Designing an antibody Fv against a GntR family transcriptional regulator

The target is a GntR family transcriptional regulator from Enterobacterales.

Target sequence: MKPNTDYTKMDMLIQERIAAGKNTFMKIDGGPVYEEASRLSEETGSPAFRIIDRRLQALRKKGLIKYTTAEKWTVNYK

Starting Fv, with its heavy chain (HC) and light chain (LC) each numbered sequentially: VH: EVTLKESGPALVKPTQTLTLTCTFSGFSLTTSPVLVGWIRQPPGKALEWLANIYSRDNKDYNPSLKNRLTISKDTSKNQVVLTMTNMDPVDTATYYCAREGGQRDPVWGQGTMVTVSS VL: DIQMTQSPSSLSASVGDRVTITCLASEDIDDDLAWYQQKPGKAPKLLIYASDLLKSGVPSRFSGSGSGTDYTLTISSLQPEDFATYYCQQIYSNFITFGGGTKVEIK

Computed backbone of the complex, before any changes:
């Protein structure tokens, strides 16, 4: 995890897909999200889908998105 | 429904090579962002990860066992194969295969017991 | 290798007790920690991932907490079906490691 990897673009792309209704990992893992995750994978050595999952969890812990069994990934409204 | 089943010999002699096959259904190692991994557990002891193979042909091995392990897949047969060379009685364990996707929803096989003994 | 030190190795408890199991990582694993339950003769069952997210169907008496290197599994009121061995697992590294396990037994 050193040096610090810049996840700003990845996090923006993930949130955009969820806001557009892509509520499952399979739907989120595509298009620009997959392309950016692939770039980060080459940089970090982590598998691209692990990178996507880690960012989903980070965004959830910040309260920007939420996960439930019924709705899967959605925008978190206070 | 996702299922996995381990198969291979129940008994292996010291120095022999172990070959284990994981036969699975309900997913593909070509189109889904998933992995299949192997984990073993000696009787009464902790779980030990052995290797992962990813849908995109990336592989990772436990560094302490790297020289003894080979993992491969046959996507047309829905199989993952683990080979472990130079078996020793300390390698006696239950061997599991498991599938995992990005959302951490693992599915484990039932496991297969392998005994290494003269 | 990221080492996972799990404690205690065993404990005895009564139904209704609050049980706490600790897992210490040798380096920061960024909440990439899971808790598994295993009963004799069975494959491990995932309870919690991402340090605190309950897998579907897992009773709410199970909870996970912690960050960085220090992580905790809590069972708020132990039930008869919870007597099992528990393992933590990190997947932050491509080289996956498990804790040594905690056997939870009837007092």
């Amino acid at each position: 995890m050193k040096p610090n990897t810049d996840y700003t673009k990845m996090d923006m792309l993930i949130q955009e897909r969820i806001a557009a209704g892509k509520n499952t990992f399979m739907k989120i893992d595509g298009g620009p999200v997959y392309e950016e995750a692939s770039r980060l994978s080459e940089e970090t050595g982590s598998p691209a889908f692990r990178i996507i999952d880690r960012r989903l969890q980070a965004l959830r812990k910040k309260g920007l998105i939420k996960y439930t069994t019924a709705e899967k990934w959605t925008v978190n409204y206070k | 429904e996702v299922t996995l089943k381990e198969s291979g010999p129940a008994l292996v002699k010291p120095t022999q090579t172990l070959t284990l096959t994981c036969t699975f259904s309900g997913f593909s190692l070509t189109t889904s962002p998933v992995l299949v991994g192997w984990i073993r557990q000696p009787p009464g002891k902790a779980l030990e990860w052995l290797a992962n193979i990813y849908s995109r042909d990336n592989k990772d091995y436990n560094p302490s066992l790297k020289n003894r392990l080979t993992i491969s897949k046959d996507t047309s047969k829905n199989q993952v194969v683990l080979t472990m060379t130079n078996m020793d009685p300390v390698d006696t364990a239950t061997y599991y295969c498991a599938r995992e996707g990005g959302q951490r929803d693992p599915v484990w096989g039932q496991g297969t017991m392998v005994t290494v003994s003269s | 290798d990221i080492q996972m030190t799990q404690s205690p190795s065993s404990l005895s408890a009564s139904v209704g007790d609050r049980v706490t199991i600790t897992c210490l990582a040798s380096e920061d694993i960024d909440d990439d920690l899971a808790w598994y339950q295993q009963k004799p003769g069975k494959a491990p069952k995932l309870l919690i991932y991402a340090s605190d997210l309950l897998k579907s169907g897992v009773p709410s008496r199970f909870s996970g907490s912690g960050s960085g290197t220090d992580y905790t599994l809590t069972i708020s009121s132990l039930q008869p079906e919870d007597f099992a061995t528990y393992y933590c697992q990190q997947i932050y590294s491509n080289f996956i490691t498990f804790g040594g396990g905690t056997k939870v037994e009837i007092k």

All structures and binding effects described here are computed predictions, and none has been measured.

The first variant combines HC P33W with LC D31W. HC Pro33 rests against the target's Phe25, Met26, Asp29 and Phe49, while LC Asp31 forms a salt bridge with target Lys61. The pair is predicted to be neutral, and the starting design remains the running best. HC Trp33 keeps the hydrophobic contacts but leaves Asp29, and LC Trp31 lies against Lys61 without pairing with its charge. The extra bulk apparently brings no net gain.

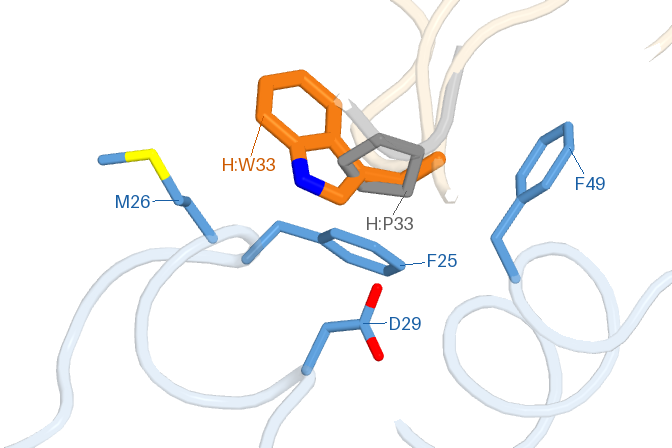
HC P33W beside Phe25, Met26, Asp29 and Phe49, with the old side chain gray, the new one orange and target residues blue. These views use one predicted model apiece and draw its polar contacts as dashes; the description keeps to bonds found in a majority of the models.

Next come HC V34M and LC Y92M. HC Val34 only grazes target Phe49, whereas LC Tyr92 lies against target Met1 and hydrogen-bonds to its backbone. The modelled interface deteriorates. HC Met34 adds no contact, LC Met92 keeps the packing without that hydrogen bond, and HC Gln103 parts from target Trp73. Losing the tyrosine hydroxyl may contribute.

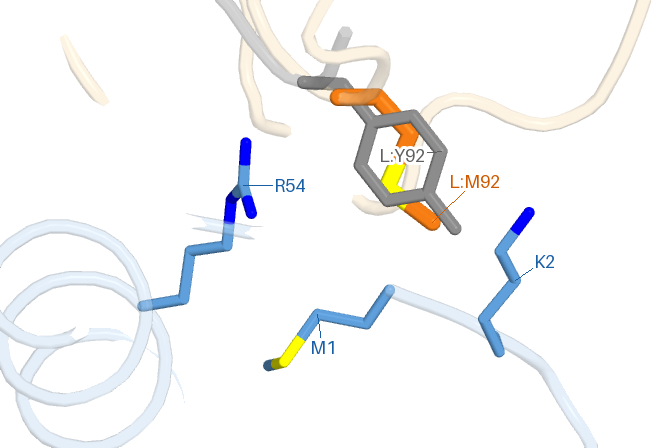
LC Y92M with target Met1, Lys2 and Arg54.

HC R56P replaces an arginine hydrogen-bonded to target Tyr34, and LC A50V enlarges an alanine that sits against target Gln57 and bonds through its backbone to target Lys61. Together they are predicted to be severely damaging. The complex cannot be modelled reliably, so the new contacts are unknown. Proline might distort its loop, or the branched valine might crowd a close fit.

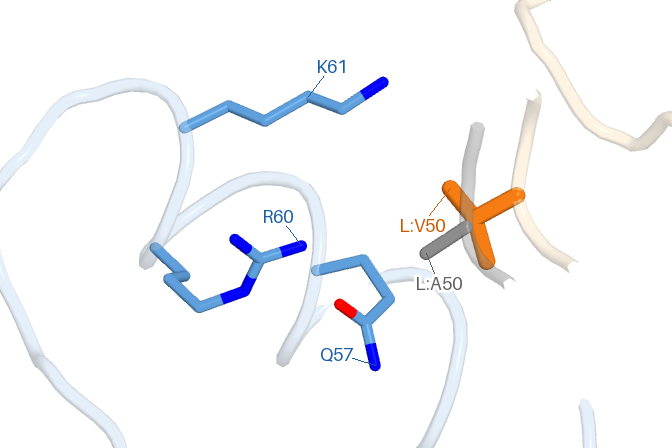
LC A50V with target Gln57, Arg60 and Lys61.

LC D52N and LC L53F alter neighbours in CDR-L2. Asp52 makes salt bridges with target Arg60 and Lys61, and Leu53 touches Arg60. The replacements are predicted to be tolerated, without displacing the running best. Asn52 retains only a hydrogen bond to Lys61, while Phe53 spreads over target Gln57, Arg60 and Lys61, and LC Tyr49 engages Gln57 and Arg60. Broader packing may offset the lost charge pairing.

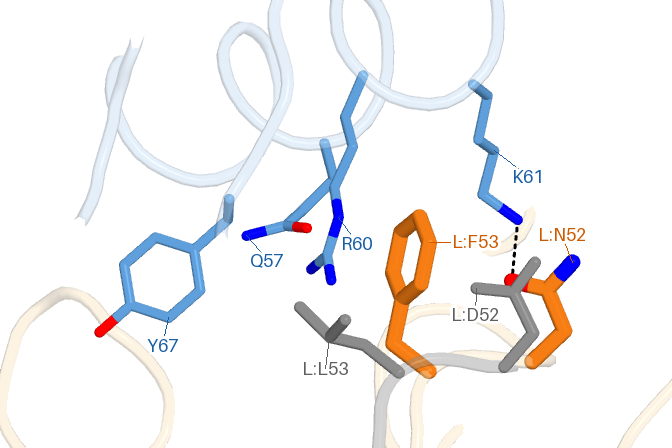
LC L53F and LC D52N with target Gln57, Arg60, Lys61 and Tyr67.

In CDR-H3, HC E100Q and HC R104D change the charges around target Arg50, which forms a salt bridge with Glu100 and lies near the like-charged Arg104. This variant is predicted to destabilize the complex greatly. No dependable binding geometry emerges. One inference is that an acid at HC 104 cannot stand in for the one at HC 100.

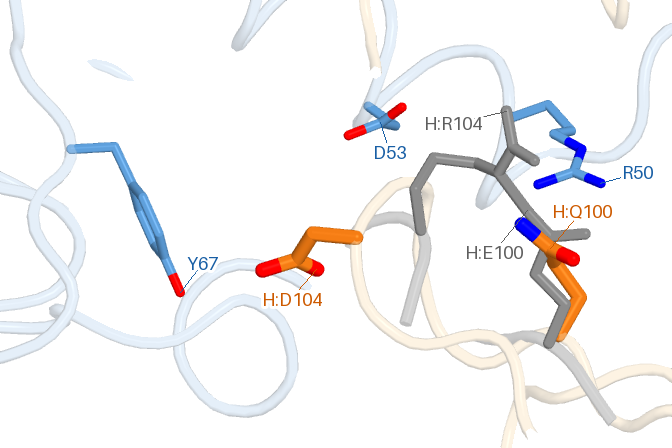
HC R104D and HC E100Q, laid onto the earlier design's pose, with target Arg50, Asp53 and Tyr67.

LC Y49F and LC Y92L each remove a tyrosine. Framework Tyr49 brushes target Gln57 and Tyr67, and Tyr92 bonds to the backbone of target Met1. The modelled interface deteriorates sharply. Phe49 skims Gln57, and Leu92 touches Met1 without the hydrogen bond. HC Gln103 also leaves target Trp73, and LC Ile91 leaves target Arg50, suggesting that one or both tyrosines help position other residues.

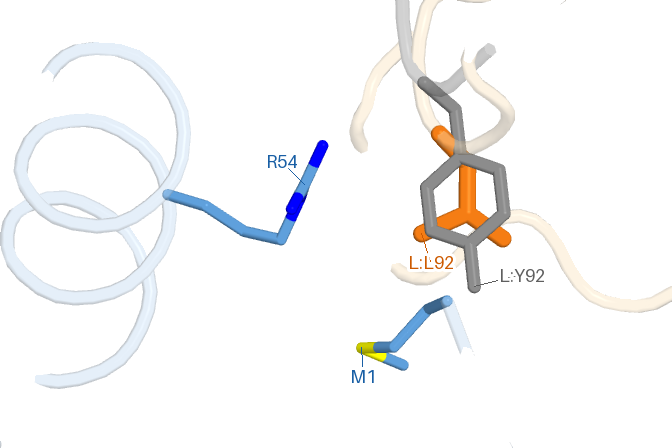
LC Y92L with target Met1 and Arg54.

Another variant joins HC N58D, at a position without steady target contact, to HC R104M, which removes the positive charge near target Arg50. The combination is predicted to be harmful. HC Asp58 finds no partner, and HC Met104 merely grazes target Asp53. Relieving a repulsion would ordinarily help, and the contacts do not explain the result.

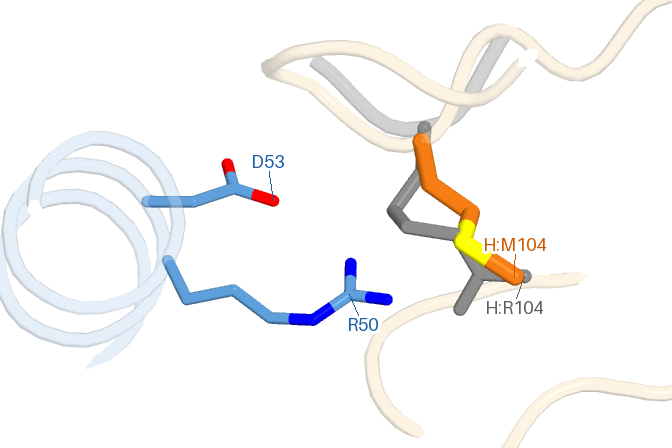
HC R104M with target Arg50 and Asp53.

HC P33S is then paired with LC D30E. The proline lies on target Phe25, Met26, Asp29 and Phe49, and LC Asp30 just reaches target Met1. The modelled interface improves, and this variant becomes the running best. HC Ser33 gives up some packing but stays on Phe49 and hydrogen-bonds to Asp29. LC Glu30 has no lasting contact, and LC Tyr92 no longer rests on Met1. A hydroxyl suits the Asp29 carboxylate and plausibly explains the gain, although the replacements are not tested separately.

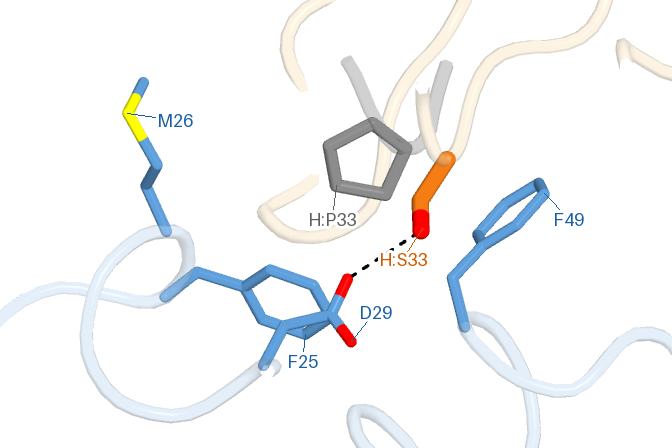
HC P33S with target Phe25, Met26, Asp29 and Phe49.

On this background come HC V34I, where valine skims target Phe49, and LC L53F, where leucine touches target Arg60. They are predicted to be beneficial, and both join the running best. HC Ile34 remains marginal to the interface, but LC Phe53 spans target Gln57, Arg60 and Tyr67. LC Tyr49 now packs against Gln57 and hydrogen-bonds to it, although LC Tyr92 loses a backbone bond to target Arg54. The flat ring probably covers these long side chains better than leucine does, but isoleucine may also contribute.

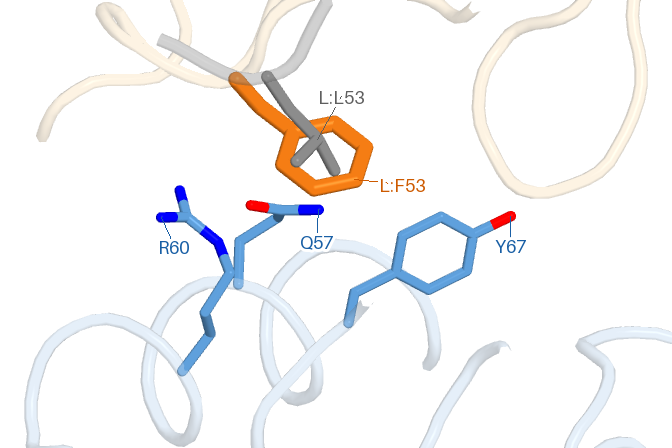
LC L53F with target Gln57, Arg60 and Tyr67.

HC G101N and LC N94Y both add bulk. HC Gly101 lightly touches target Phe49, and LC Asn94 hydrogen-bonds to the backbone of target Gly45. The pair is predicted to be strongly deleterious. HC Asn101 makes no steady contact, while LC Tyr94 bonds to target Ser41 and covers Gly45, Ser46 and Pro47. Elsewhere, HC Gln103 loses its packing on target Phe25 and its hydrogen bond to target Trp73. Accommodating the larger residues may shift the Fv unfavorably.

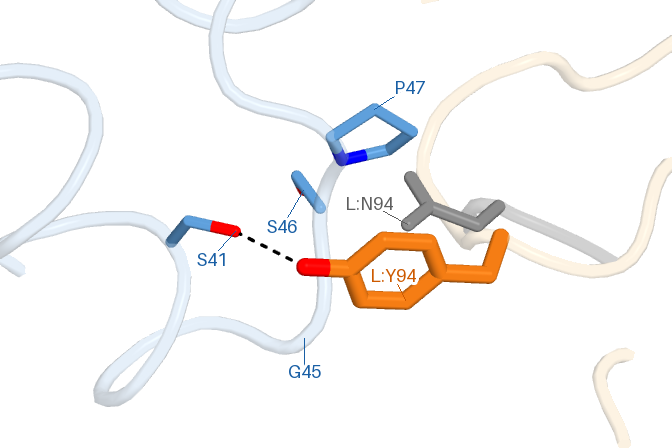
LC N94Y with target Ser41, Gly45, Ser46 and Pro47, the old binder laid onto the new pose.

HC Y54F removes the hydroxyl from a ring lying on target Pro47 and Phe49, and LC I91D puts an acid where isoleucine packs against target Arg50. This variant is predicted to destabilize the complex. HC Phe54 keeps the ring contacts, and LC Asp91 forms salt bridges with target Arg50 and Arg54. These may not repay the lost packing and the cost of stripping water from a carboxylate, though the missing hydroxyl could matter too.

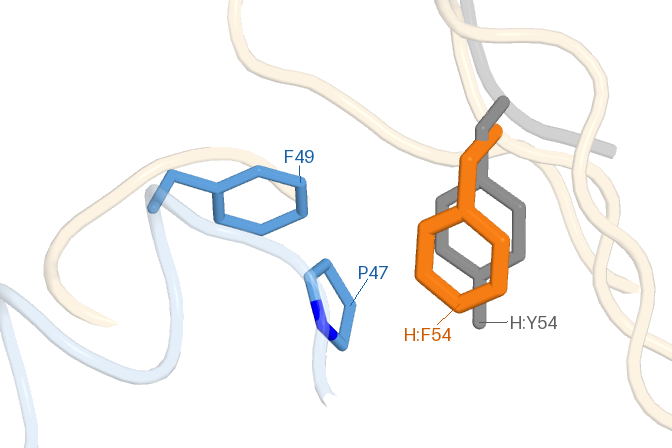
HC Y54F with target Pro47 and Phe49.

HC R104M and LC N94Y now appear together, replacing the arginine near target Arg50 and the asparagine bonded to target Gly45. The modelled interface deteriorates markedly. HC Met104 has no stable partner, and LC Tyr94 again bonds to target Ser41 and covers the Gly45 loop. Meanwhile LC Asp31, Tyr49 and Phe53 lose interactions with target Lys61, Gln57 and Tyr67, respectively, which suggests a displaced light chain.

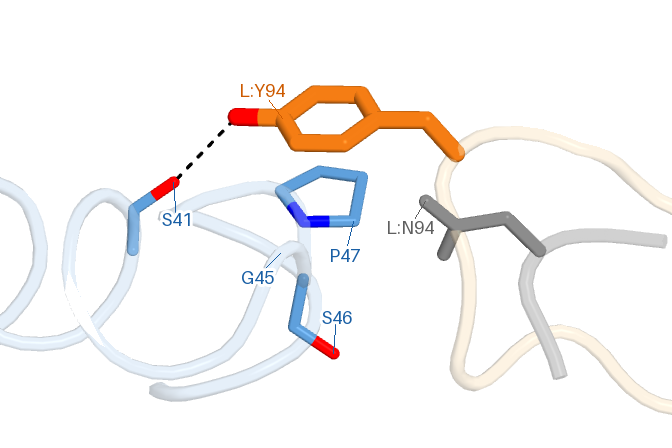
LC N94Y with target Ser41, Gly45, Ser46 and Pro47.

The next variant carries HC N58E and HC G101N. Asn58 has no consistent target contact, and Gly101 brushes target Phe49. These replacements are predicted to be very harmful. Glu58 reaches target Pro47 and Asn101 grazes target Phe25 and Phe49, but the salt bridge from HC Glu100 to target Arg50 disappears, as does the hydrogen bond from HC Gln103 to target Trp73. Both G101N variants lose the latter bond, so glycine may permit a loop shape that CDR-H3 needs.

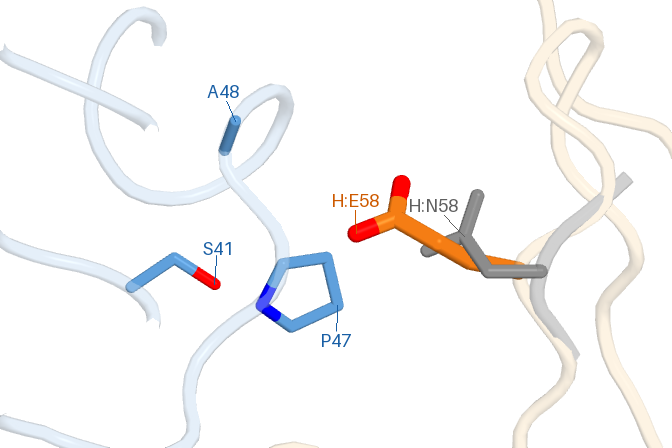
HC N58E with target Ser41, Pro47 and Ala48, the old binder laid onto the new pose.

LC D52N neutralizes the acid paired with target Arg60 and Lys61, while LC N94Y replaces the amide bonded to target Gly45. A large destabilization of the complex is predicted. Asn52 scarcely reaches Lys61, Tyr94 takes up its earlier contacts, and HC Tyr54 comes off target Pro47. Tyrosine at LC 94 has now fared badly with three different partners, making it the likely common cause despite its local packing.

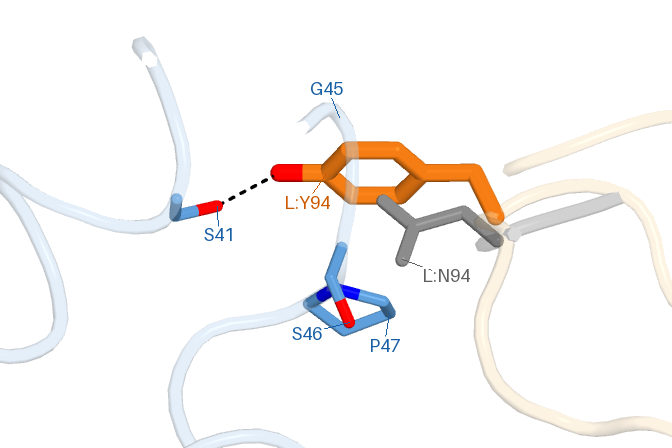
LC N94Y beside target Ser41, Gly45, Ser46 and Pro47, with the old binder laid onto the new pose.

HC G102A adds a methyl group where glycine skims target Phe25 and Phe49, and LC E30V changes a residue with no steady target contact. The variant is predicted to be deleterious. HC Ala102 packs against Phe25, LC Val30 remains unengaged, and LC Tyr92 regains its backbone bond to target Arg54. These contacts do not account for the decline, though alanine could strain the loop.

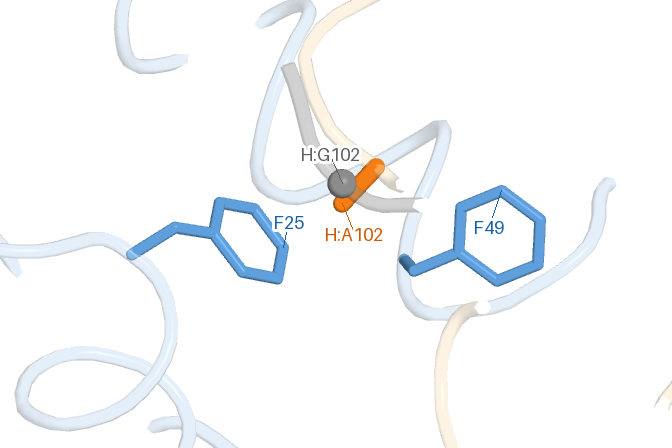
HC G102A with target Phe25 and Phe49.

HC E100D shortens the acid paired with target Arg50, and LC F53Y adds a hydroxyl to the ring on target Gln57, Arg60 and Tyr67. Together they are predicted to be damaging. HC Asp100 preserves the salt bridge and CDR-H3 gains backbone hydrogen bonds, but LC Tyr53 loses Tyr67. The more polar ring may fit less well, or the shorter acid may pull its loop out of position.

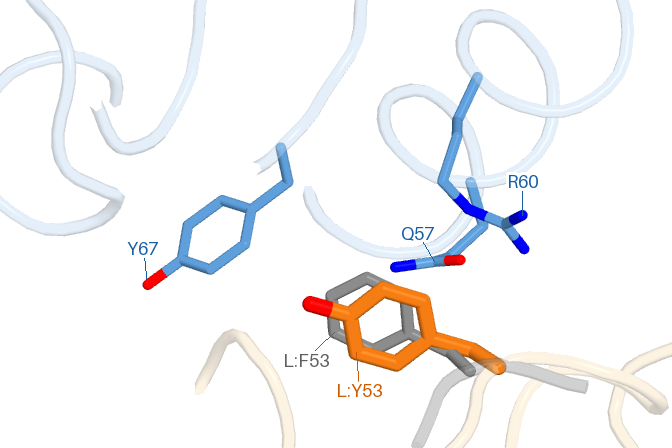
LC F53Y with target Gln57, Arg60 and Tyr67.

HC S33P restores proline where serine bonds to target Asp29, and LC Y92F alters the tyrosine bonded to the backbone of target Met1. The modelled interface deteriorates. HC Pro33 rests on target Met26 and Phe49, and LC Phe92 on Met1, but neither makes the former hydrogen bond. This suggests that at least one of the hydroxyls matters.

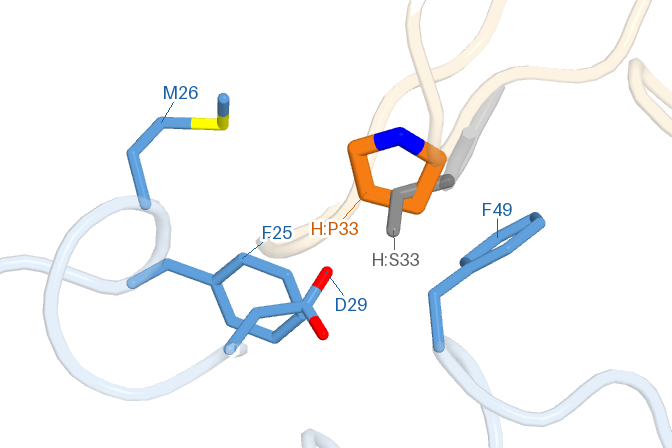
HC S33P with target Phe25, Met26, Asp29 and Phe49.

The best design overall carries HC P33S, HC V34I, LC D30E and LC L53F. Its interface is modelled with confidence and is predicted to be greatly improved over the start.

Final sequence: VH: EVTLKESGPALVKPTQTLTLTCTFSGFSLTTSSILVGWIRQPPGKALEWLANIYSRDNKDYNPSLKNRLTISKDTSKNQVVLTMTNMDPVDTATYYCAREGGQRDPVWGQGTMVTVSS VL: DIQMTQSPSSLSASVGDRVTITCLASEDIEDDLAWYQQKPGKAPKLLIYASDFLKSGVPSRFSGSGSGTDYTLTISSLQPEDFATYYCQQIYSNFITFGGGTKVEIK

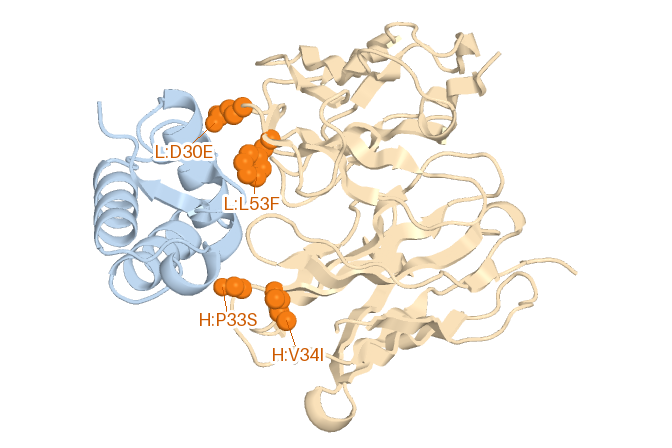
The whole final complex, with the target pale blue, the binder pale orange and side chains that differ from the start as orange spheres.

The predictions favor a binder that meets this target's basic helical surface with well-placed acids: HC Glu100 for Arg50, LC Asp32 for Arg54, LC Asp52 for Arg60 and Lys61, and LC Asp31 for Lys61. Hydrophobic packing surrounds these pairs, with HC Leu35 and Tyr54 on target Phe49, LC Ile91 along Arg50, and LC Phe53 across target Gln57, Arg60 and Tyr67. The favored design also supplies hydrogen bonds from HC Ser33 to target Asp29, HC Gln103 to Trp73, LC Tyr49 to Gln57, and LC Tyr92 and Asn94 to the target backbone.

Because the replacements come in pairs, advice on single positions is an inference. The predictions favor keeping glycine at HC 101 and 102, alanine at LC 50 and, despite the nearby like charge, arginine at HC 104. They argue against tyrosine at LC 94 or 53, proline at HC 56, an acid at LC 91, a shorter or uncharged residue at HC 100, and loss of the hydroxyl at LC 92. Added contacts appear worthwhile only when the rest of the interface can stay largely in place.